The target was an archaeal SUF system NifU family Fe-S cluster assembly protein, or possibly one domain of it.

Target sequence: MSEQDQLTEEQEIYKENIIDHYKNPHNKCKLKNSTHTEKGINPMCGDHIVIYLHVTNDTITDVSFEGDGCAISQASISLLTDAIKGKKVTDALKLTESDIYELLGIPISHTRRKCALLSLTTLKKALE

Starting minibinder sequence: GPETAEERRRRAVERVYRQFLRAMVDILRRAKRDPGFREEGLRLAERTLEEYLEAARRAGADEESLERIRSLYERVRRRILELMQ

The predicted pose of the binder on its target:
Amino acid sequence: MSEQDQLTEEQEIYKENIIDHYKNPHNKCKLKNSTHTEKGINPMCGDHIVIYLHVTNDTITDVSFEGDGCAISQASISLLTDAIKGKKVTDALKLTESDIYELLGIPISHTRRKCALLSLTTLKKALE
Amino acid sequence: GPETAEERRRRAVERVYRQFLRAMVDILRRAKRDPGFREEGLRLAERTLEEYLEAARRAGADEESLERIRSLYERVRRRILELMQ
């Protein structure tokens, strides 16, 4: 009856994608002409990121990040920066924790929750 | 030190696989969000498979590597078909 020890076939695909974003991150660089810069730290694990945004007329025209940390935190910001490039600030501010979990696509344990959400909390601070 | 020819081959094949993985994830995400994309997503996934199998062969992929690509495609295809039910 209980077959829940393993990821589903779909979740295995998303796990592979997380590993790829960790090892080959998107948008990981400094942005010279950023309009918004925000640092985020997860003190429990030592994860840290810096998000750089260029915003023009409510549109995020460019985004990048720097940072170090666990695979979940780094893949999360890599995936999030892909998702918000070209989006309106008002739409980015509507993102929820559930949206981050959907980007990651695998179950996130209680102990990994702060790792997963560092990206979103830092983004929201940068835009407010 | 200098990378051997075999190491270059393996790295090239792995790069093809990673690009295919990114393409499949993008298709699957779009199909989940947009029911109207699902039939198009199946066709795009199949065409993408054909392109990446050819790219992998040109990079020197062995049969195991080609099967890895096919297996990923079949998993994505199966999931999109489930979404269409």
């Amino acid at each position: 009856m209980s077959e829940q020890d393993q990821l589903t076939e779909e979740q295995e695909i998303y796990k592979e994608n997380i590993i790829d974003h960790y090892k080959n991150p998107h948008n990981k660089c400094k942005l010279k002409n950023s309009t918004h810069t925000e640092k985020g730290i997860n003190p429990m694990c030592g994860d840290h990121i810096v998000i750089y945004l260029h915003v023009t007329n409510d549109t995020i025209t460019d985004v990048s990040f720097e940072g170090d940390g666990c695979a979940i935190s780094q893949a999360s910001i890599s995936l999030l920066t892909d998702a918000i490039k070209g989006k309106k600030v008002t739409d980015a501010l509507k993102l929820t924790e559930s949206d981050i979990y959907e980007l990651l696509g695998i179950p996130i344990s209680h102990t990994r929750r702060k790792c997963a959400l560092l990206s979103l909390t830092t983004l929201k601070k940068a835009l407010e | 030190g200098p990378e051997t020819a075999e190491e270059r081959r393996r790295r090239a094949v792995e790069r093809v696989y990673r690009q295919f993985l990114r393409a499949m994830v993008d298709i699957l995400r779009r199909a989940k969000r947009d029911p109207g994309f699902r039939e198009e997503g199946l066709r795009l996934a199949e065409r993408t498979l054909e392109e990446y199998l050819e790219a992998a062969r040109r990079a020197g992929a062995d049969e195991e590597s080609l099967e890895r690509i096919r297996s990923l495609y079949e998993r994505v295809r199966r999931r999109i078909l489930e979404l269409m039910q």

All structures and effects on binding described here were computed predictions, not measurements.

The first candidate carried lysine in place of binder Leu28, a helix 1 residue that lay against target Glu10. The mutation was predicted to diminish binding greatly, and no reliable complex emerged. Although lysine could in principle pair with a glutamate, target Ile13 and Tyr14 also bordered this site, and a charge was probably costly beside them.

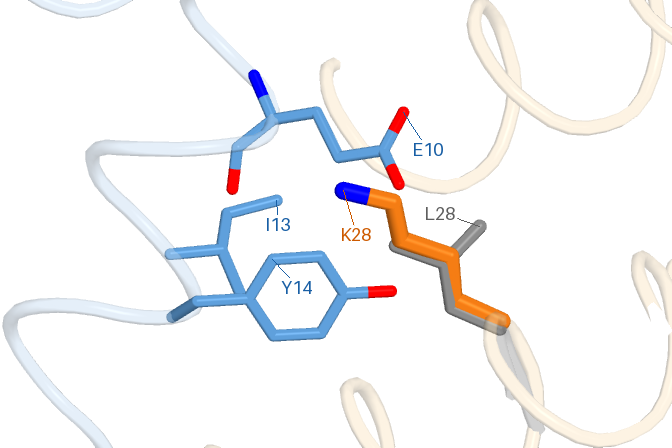
Lysine (orange) in place of binder Leu28 (gray), overlaid on the earlier pose, with target Glu10, Ile13 and Tyr14 (blue). In every panel, a dashed line is a polar contact in that particular model; only those that persist from model to model count as bonds in the text.

The second candidate had tryptophan in place of binder Leu21, which rested on target Glu16 from the same helix. It was far inferior by the score and could not be placed on the target with confidence. The large indole ring may have lacked room between the two proteins.

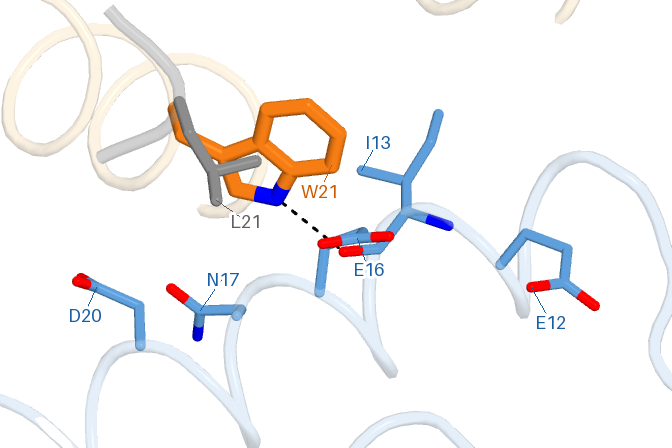
Tryptophan in place of binder Leu21, with target Ile13, Glu16, Asn17 and Asp20.

Glutamine was next tried in place of binder Val25, which packed against target Tyr14 and Asn17. Predicted binding was much weaker, with no dependable pose. A longer, polar side chain presumably suited this snug contact less well than compact, nonpolar valine.

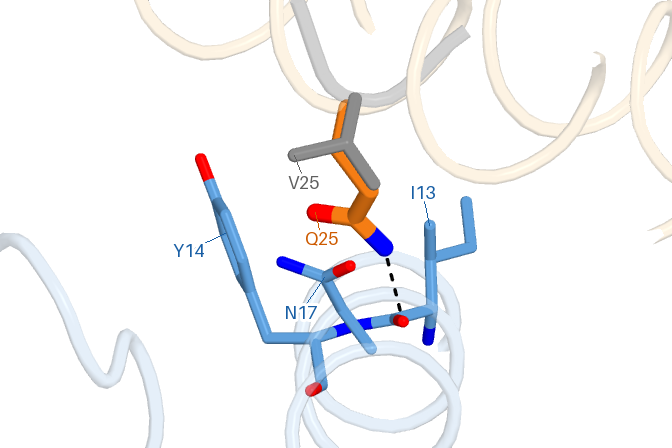
Glutamine in place of binder Val25, with target Ile13, Tyr14 and Asn17.

Another candidate combined lysine in place of Val25 with threonine in place of Arg22. The binder's arginine had formed a salt bridge with target Asp20 and had both hydrogen-bonded to and leaned on His26. The pair was predicted to be very harmful, and the binding mode became uncertain. The effects could not be separated, although lysine, like glutamine, put a long polar group where valine had met target Tyr14.

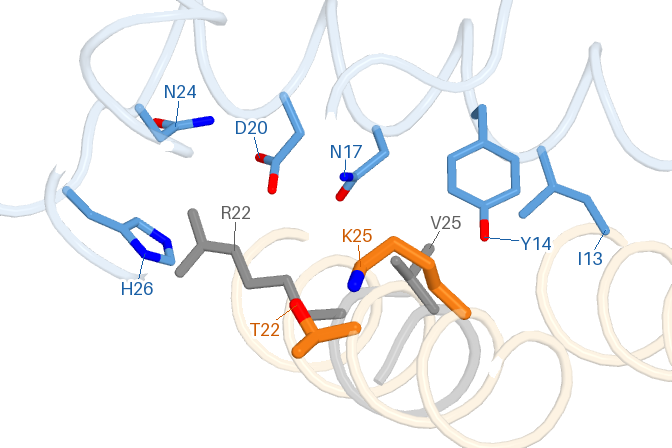
Lysine in place of binder Val25 and threonine in place of Arg22, with target Tyr14, Asn17, Asp20 and His26.

Tyrosine was then tested in place of binder Leu21, the residue lying on target Glu16. This candidate was predicted to bind far more weakly and gave no trustworthy pose. Together with tryptophan, it suggested that the site could not accommodate an aromatic ring.

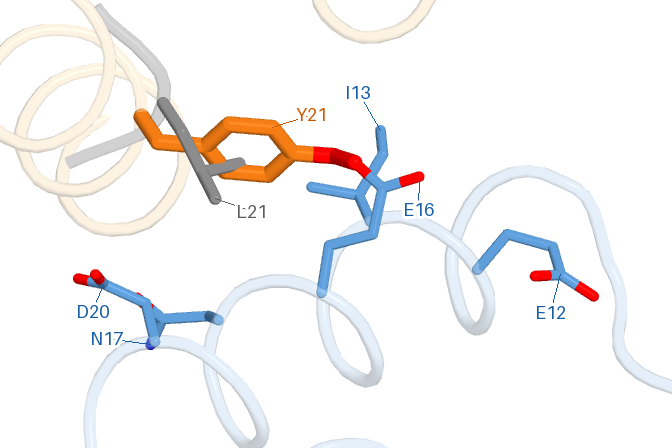
Tyrosine in place of binder Leu21, with target Ile13, Glu16, Asn17 and Asp20.

The next candidate had phenylalanine in place of Tyr17, valine in place of Leu21, isoleucine in place of Leu28 and leucine in place of Arg79. Binder Tyr17 and Leu21 had touched target Glu16, the tyrosine also through a hydrogen bond. Binder Leu28 and Arg79, on helix 3, had touched target Glu10, the arginine also through a salt bridge. The combination was predicted to diminish binding sharply, and its placement was unresolved. It removed two polar partners of target glutamates and reshaped two packing residues, so no single cause could be assigned. The starting sequence remained the working design.

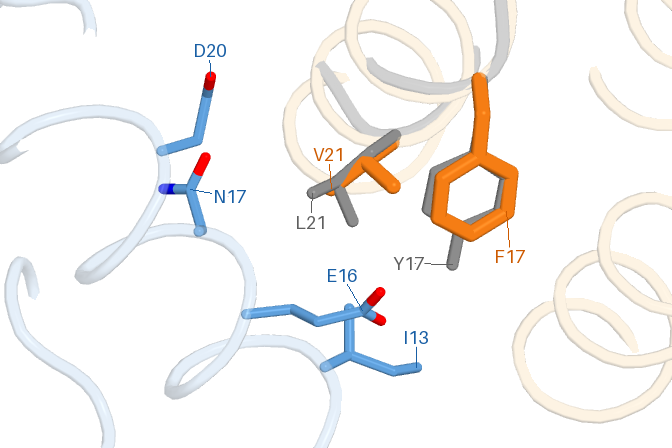
Valine in place of binder Leu21 and phenylalanine in place of Tyr17, overlaid on the earlier pose, with target Ile13, Glu16, Asn17 and Asp20.

Tyrosine was introduced in place of binder Arg29, a helix 1 residue hydrogen-bonded to the backbone of target Leu103. The mutation was predicted to boost binding, and this candidate became the working design. The ring lay against target Glu102 and Leu103, while binder Arg33 gained salt bridges to target Asp99 and Glu102. Broader packing and the new ion pairs may have outweighed the lost hydrogen bond.

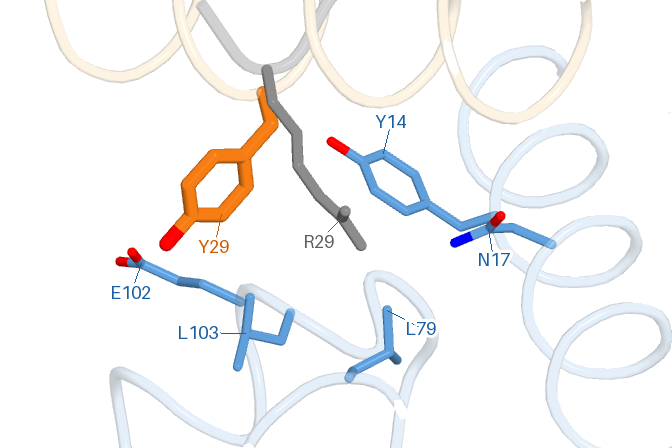
Tyrosine in place of binder Arg29, with target Tyr14, Glu102 and Leu103.

The following candidate had serine in place of Arg18 and phenylalanine in place of Arg22. Both binder arginines had formed salt bridges with target Asp20 and contacted Asn24, and Arg22 had also engaged His26. The candidate was superior by the score, and both mutations were carried forward. Binder Ser18 hydrogen-bonded to target Asp20, Phe22 rested on His26, and Leu21 gained contact with Asp20. Binder Leu28 drew away from target Glu10, and Arg33 lost its bridge to Asp99. Less bulk around the aspartate may have allowed a closer fit, though neither mutation was tested alone.

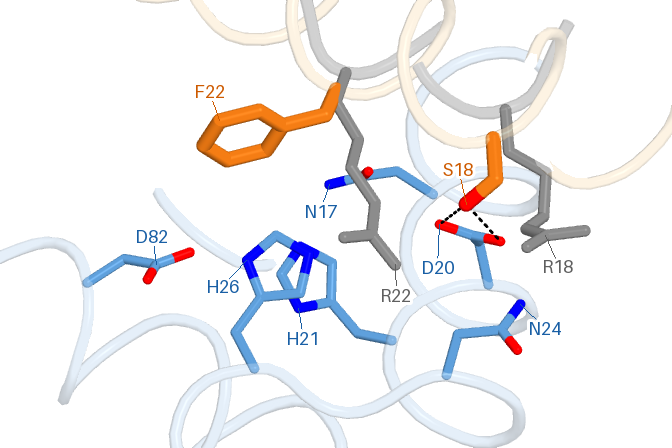
Serine in place of binder Arg18 and phenylalanine in place of Arg22, with target Asp20, Asn24 and His26.

Phenylalanine in place of Tyr17 was then paired with isoleucine in place of Leu28. The binder's tyrosine had hydrogen-bonded to target Glu16, whereas the leucine now only grazed Glu10, Ile13 and Tyr14. Much weaker binding was predicted. Phenylalanine still touched target Glu16 but lacked the hydroxyl for the bond, and isoleucine packed against all three residues that leucine had grazed. The missing hydrogen bond was a plausible cause, but a poor fit of isoleucine could not be excluded.

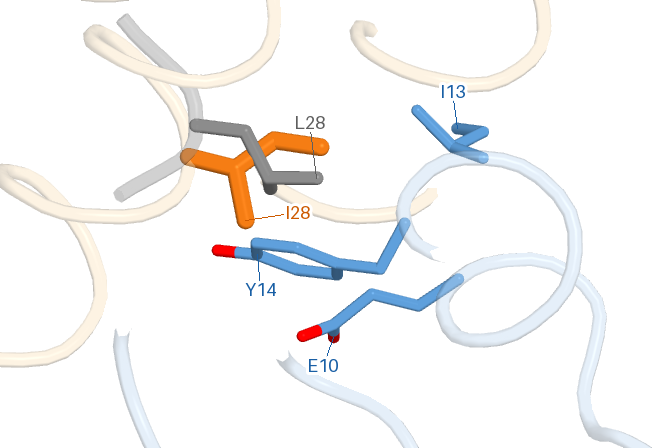
Isoleucine in place of binder Leu28, with target Glu10, Ile13 and Tyr14.

Methionine was tried in place of binder Tyr29, which lay on target Glu102 and Leu103. The mutation was predicted to be harmless but no improvement, and tyrosine was kept. Methionine contacted target Tyr14 and Leu103. Binder Leu28 regained target Glu10 and Phe22 reached Asp82, while Arg33 lost its bridge to Glu102. These gains and losses apparently balanced.

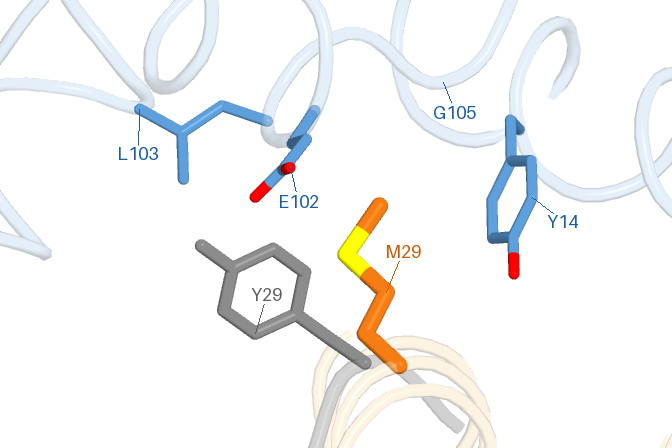
Methionine in place of binder Tyr29, with target Tyr14, Glu102 and Leu103.

Methionine in place of Tyr29 appeared again, alongside asparagine in place of Phe22, arginine in place of Glu50 and alanine in place of Glu54. Binder Phe22 had rested on target His26, and the two glutamates, on helix 2, had made no lasting contact with the target. This candidate was predicted to bind more tightly and became the working design. Binder Met29 packed against target Tyr14, Leu28 returned to Glu10, and Asn22 only brushed Asn17, His21 and His26. Binder positions 50 and 54 stayed out of contact. Methionine alone had been neutral, and the contacts did not explain the gain. A more positive binder may have better complemented the acidic target surface.

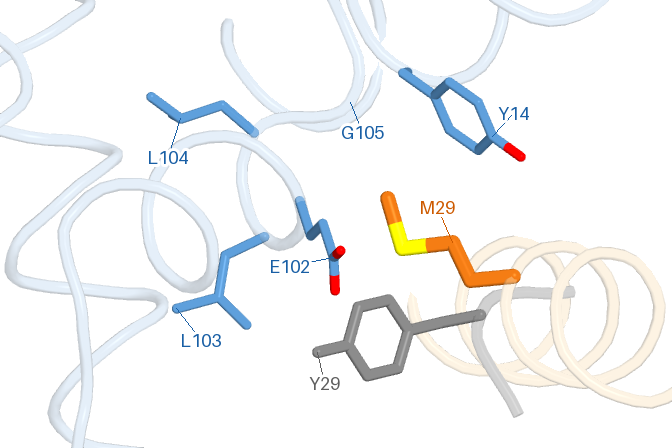
Methionine in place of binder Tyr29, with target Tyr14, Glu102 and Leu103.

A further candidate carried isoleucine in place of each of Leu21, Leu28 and Arg78, with glycine in place of Val76. Binder Leu21 had covered target Glu16, Asn17 and Asp20, and Leu28 had touched Glu10 and Tyr14. On binder helix 3, Val76 had skimmed target Ile13 and Arg78 had formed a salt bridge with Glu9. The set was far inferior by the score. Binder Ile21 no longer reached target Asp20, Ile28 packed only on Ile13, and the bridge to Glu9 disappeared. Glycine, which still skimmed target Ile13, may have loosened the helix. Any of these could have contributed.

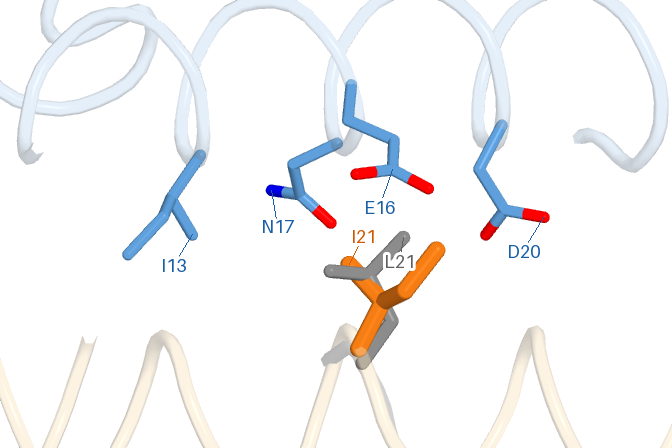
Isoleucine in place of binder Leu21, with target Ile13, Glu16, Asn17 and Asp20.

Phenylalanine was tested in place of binder Leu72, which packed on target Ile13 from helix 3. Predicted binding weakened. The ring touched target Ile13 and Glu16, and binder Leu28 and Val76 also settled on Ile13. However, binder Tyr17 and Leu21 both lost target Glu16, including the tyrosine's hydrogen bond. The larger residue seemed to win contacts by displacing more useful ones.

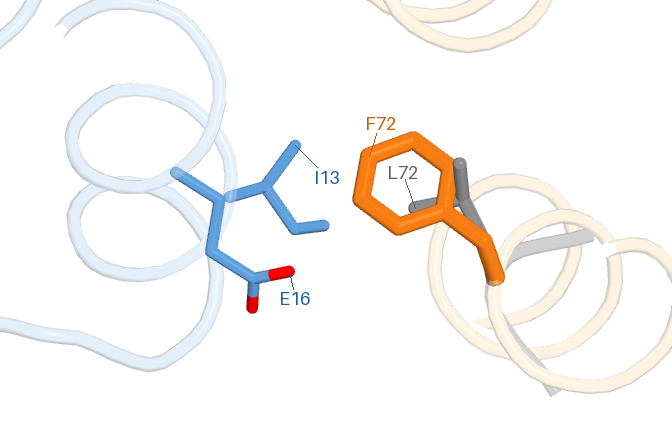
Phenylalanine in place of binder Leu72, with target Ile13 and Glu16.

Aspartate was introduced in place of binder Arg79, the salt-bridge partner of target Glu10. This was predicted to be severely harmful. The aspartate still touched target Glu10, but its negative charge sat close to both Glu9 and Glu10, probably turning attraction into repulsion.

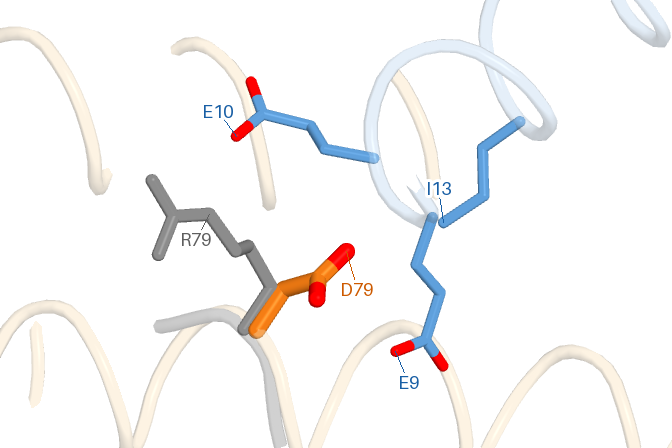
Aspartate in place of binder Arg79, with target Glu9, Glu10 and Ile13.

Another candidate had aspartate in place of Glu14, histidine in place of Tyr17, threonine in place of Val76 and tyrosine in place of Arg79. Binder Glu14 and Tyr17 had hydrogen-bonded to target Asn24 and Glu16, respectively, while Val76 had skimmed Ile13 and Arg79 had paired with Glu10. The mutations together were predicted to diminish binding. The binder's shorter Asp14 and His17 made no steady contact, Thr76 still skimmed target Ile13, and Tyr79 offered Glu10 a hydrogen bond instead of a salt bridge. Binder Leu28 shifted from target Glu10 to Ile13, and Lys32 stopped packing on Glu10. The cost was plausibly shared among these losses.

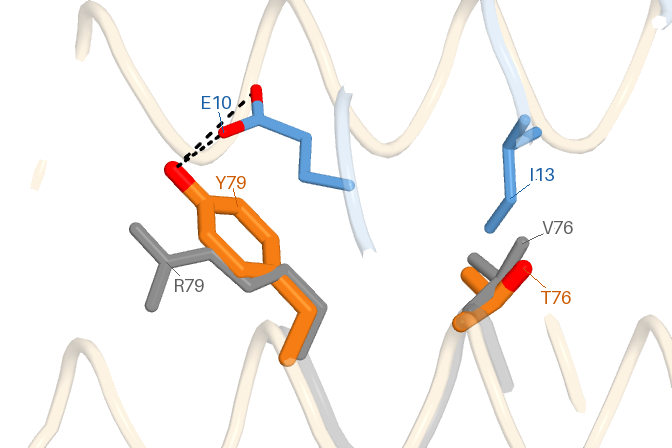
Tyrosine in place of binder Arg79 and threonine in place of Val76, with target Glu10 and Ile13.

Leucine was tried in place of binder Met29, which packed against target Tyr14. The candidate was predicted to bind more weakly. Leucine touched the same tyrosine, so the contacts offered no explanation. Its branched shape may have fitted less well than flexible methionine or flat tyrosine.

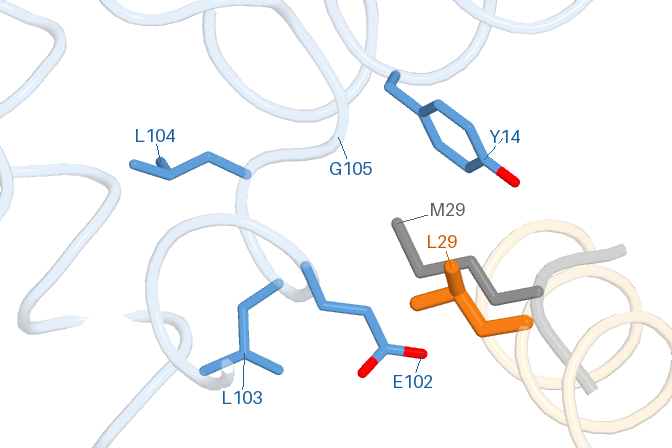
Leucine in place of binder Met29, with target Tyr14, Glu102 and Leu103.

The best design overall therefore carried serine in place of Arg18, asparagine in place of Arg22, methionine in place of Arg29, arginine in place of Glu50 and alanine in place of Glu54. It was far superior to the starting design by the score, and its interface was predicted with confidence.

Final minibinder sequence: GPETAEERRRRAVERVYSQFLNAMVDILMRAKRDPGFREEGLRLAERTLREYLAAARRAGADEESLERIRSLYERVRRRILELMQ

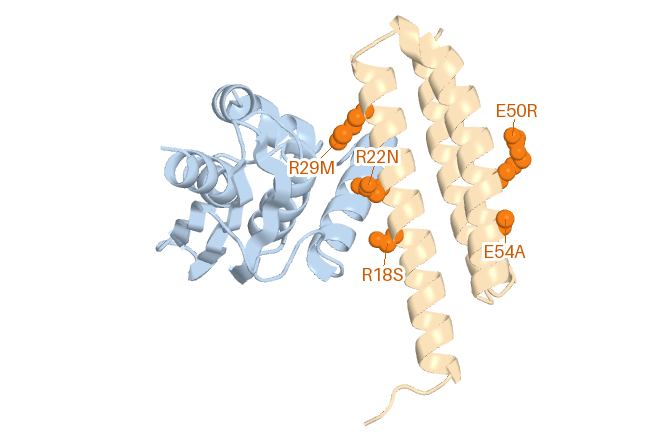
The final complex, with the target in pale blue, the binder in pale orange and side chains differing from the start as orange spheres.

Overall, the predictions favored a closely fitted aliphatic center, with binder Leu21, Val25, Leu28 and Leu72 against the target helix running from Glu10 to Asp20. Methionine or tyrosine suited binder position 29, near target Tyr14 and Leu103. Around this center, the favored design met the target's acidic residues with positive charges: binder Lys32 and Arg79 at Glu10, Arg78 at Glu9, and Arg75 at Glu16. It also kept hydrogen bonds from binder Tyr17 to target Glu16, Ser18 to Asp20 and Glu14 to Asn24, although none was tested in isolation. Binder positions 18 and 22 did not need arginine.

The predictions disfavored aromatic rings at binder positions 21 and 72, long polar or charged side chains at 25 and 28, leucine at 29 and negative charge at 79. Every candidate that replaced Tyr17, or put isoleucine or valine at 21 or 28, was also inferior by the score, though always in company with other mutations.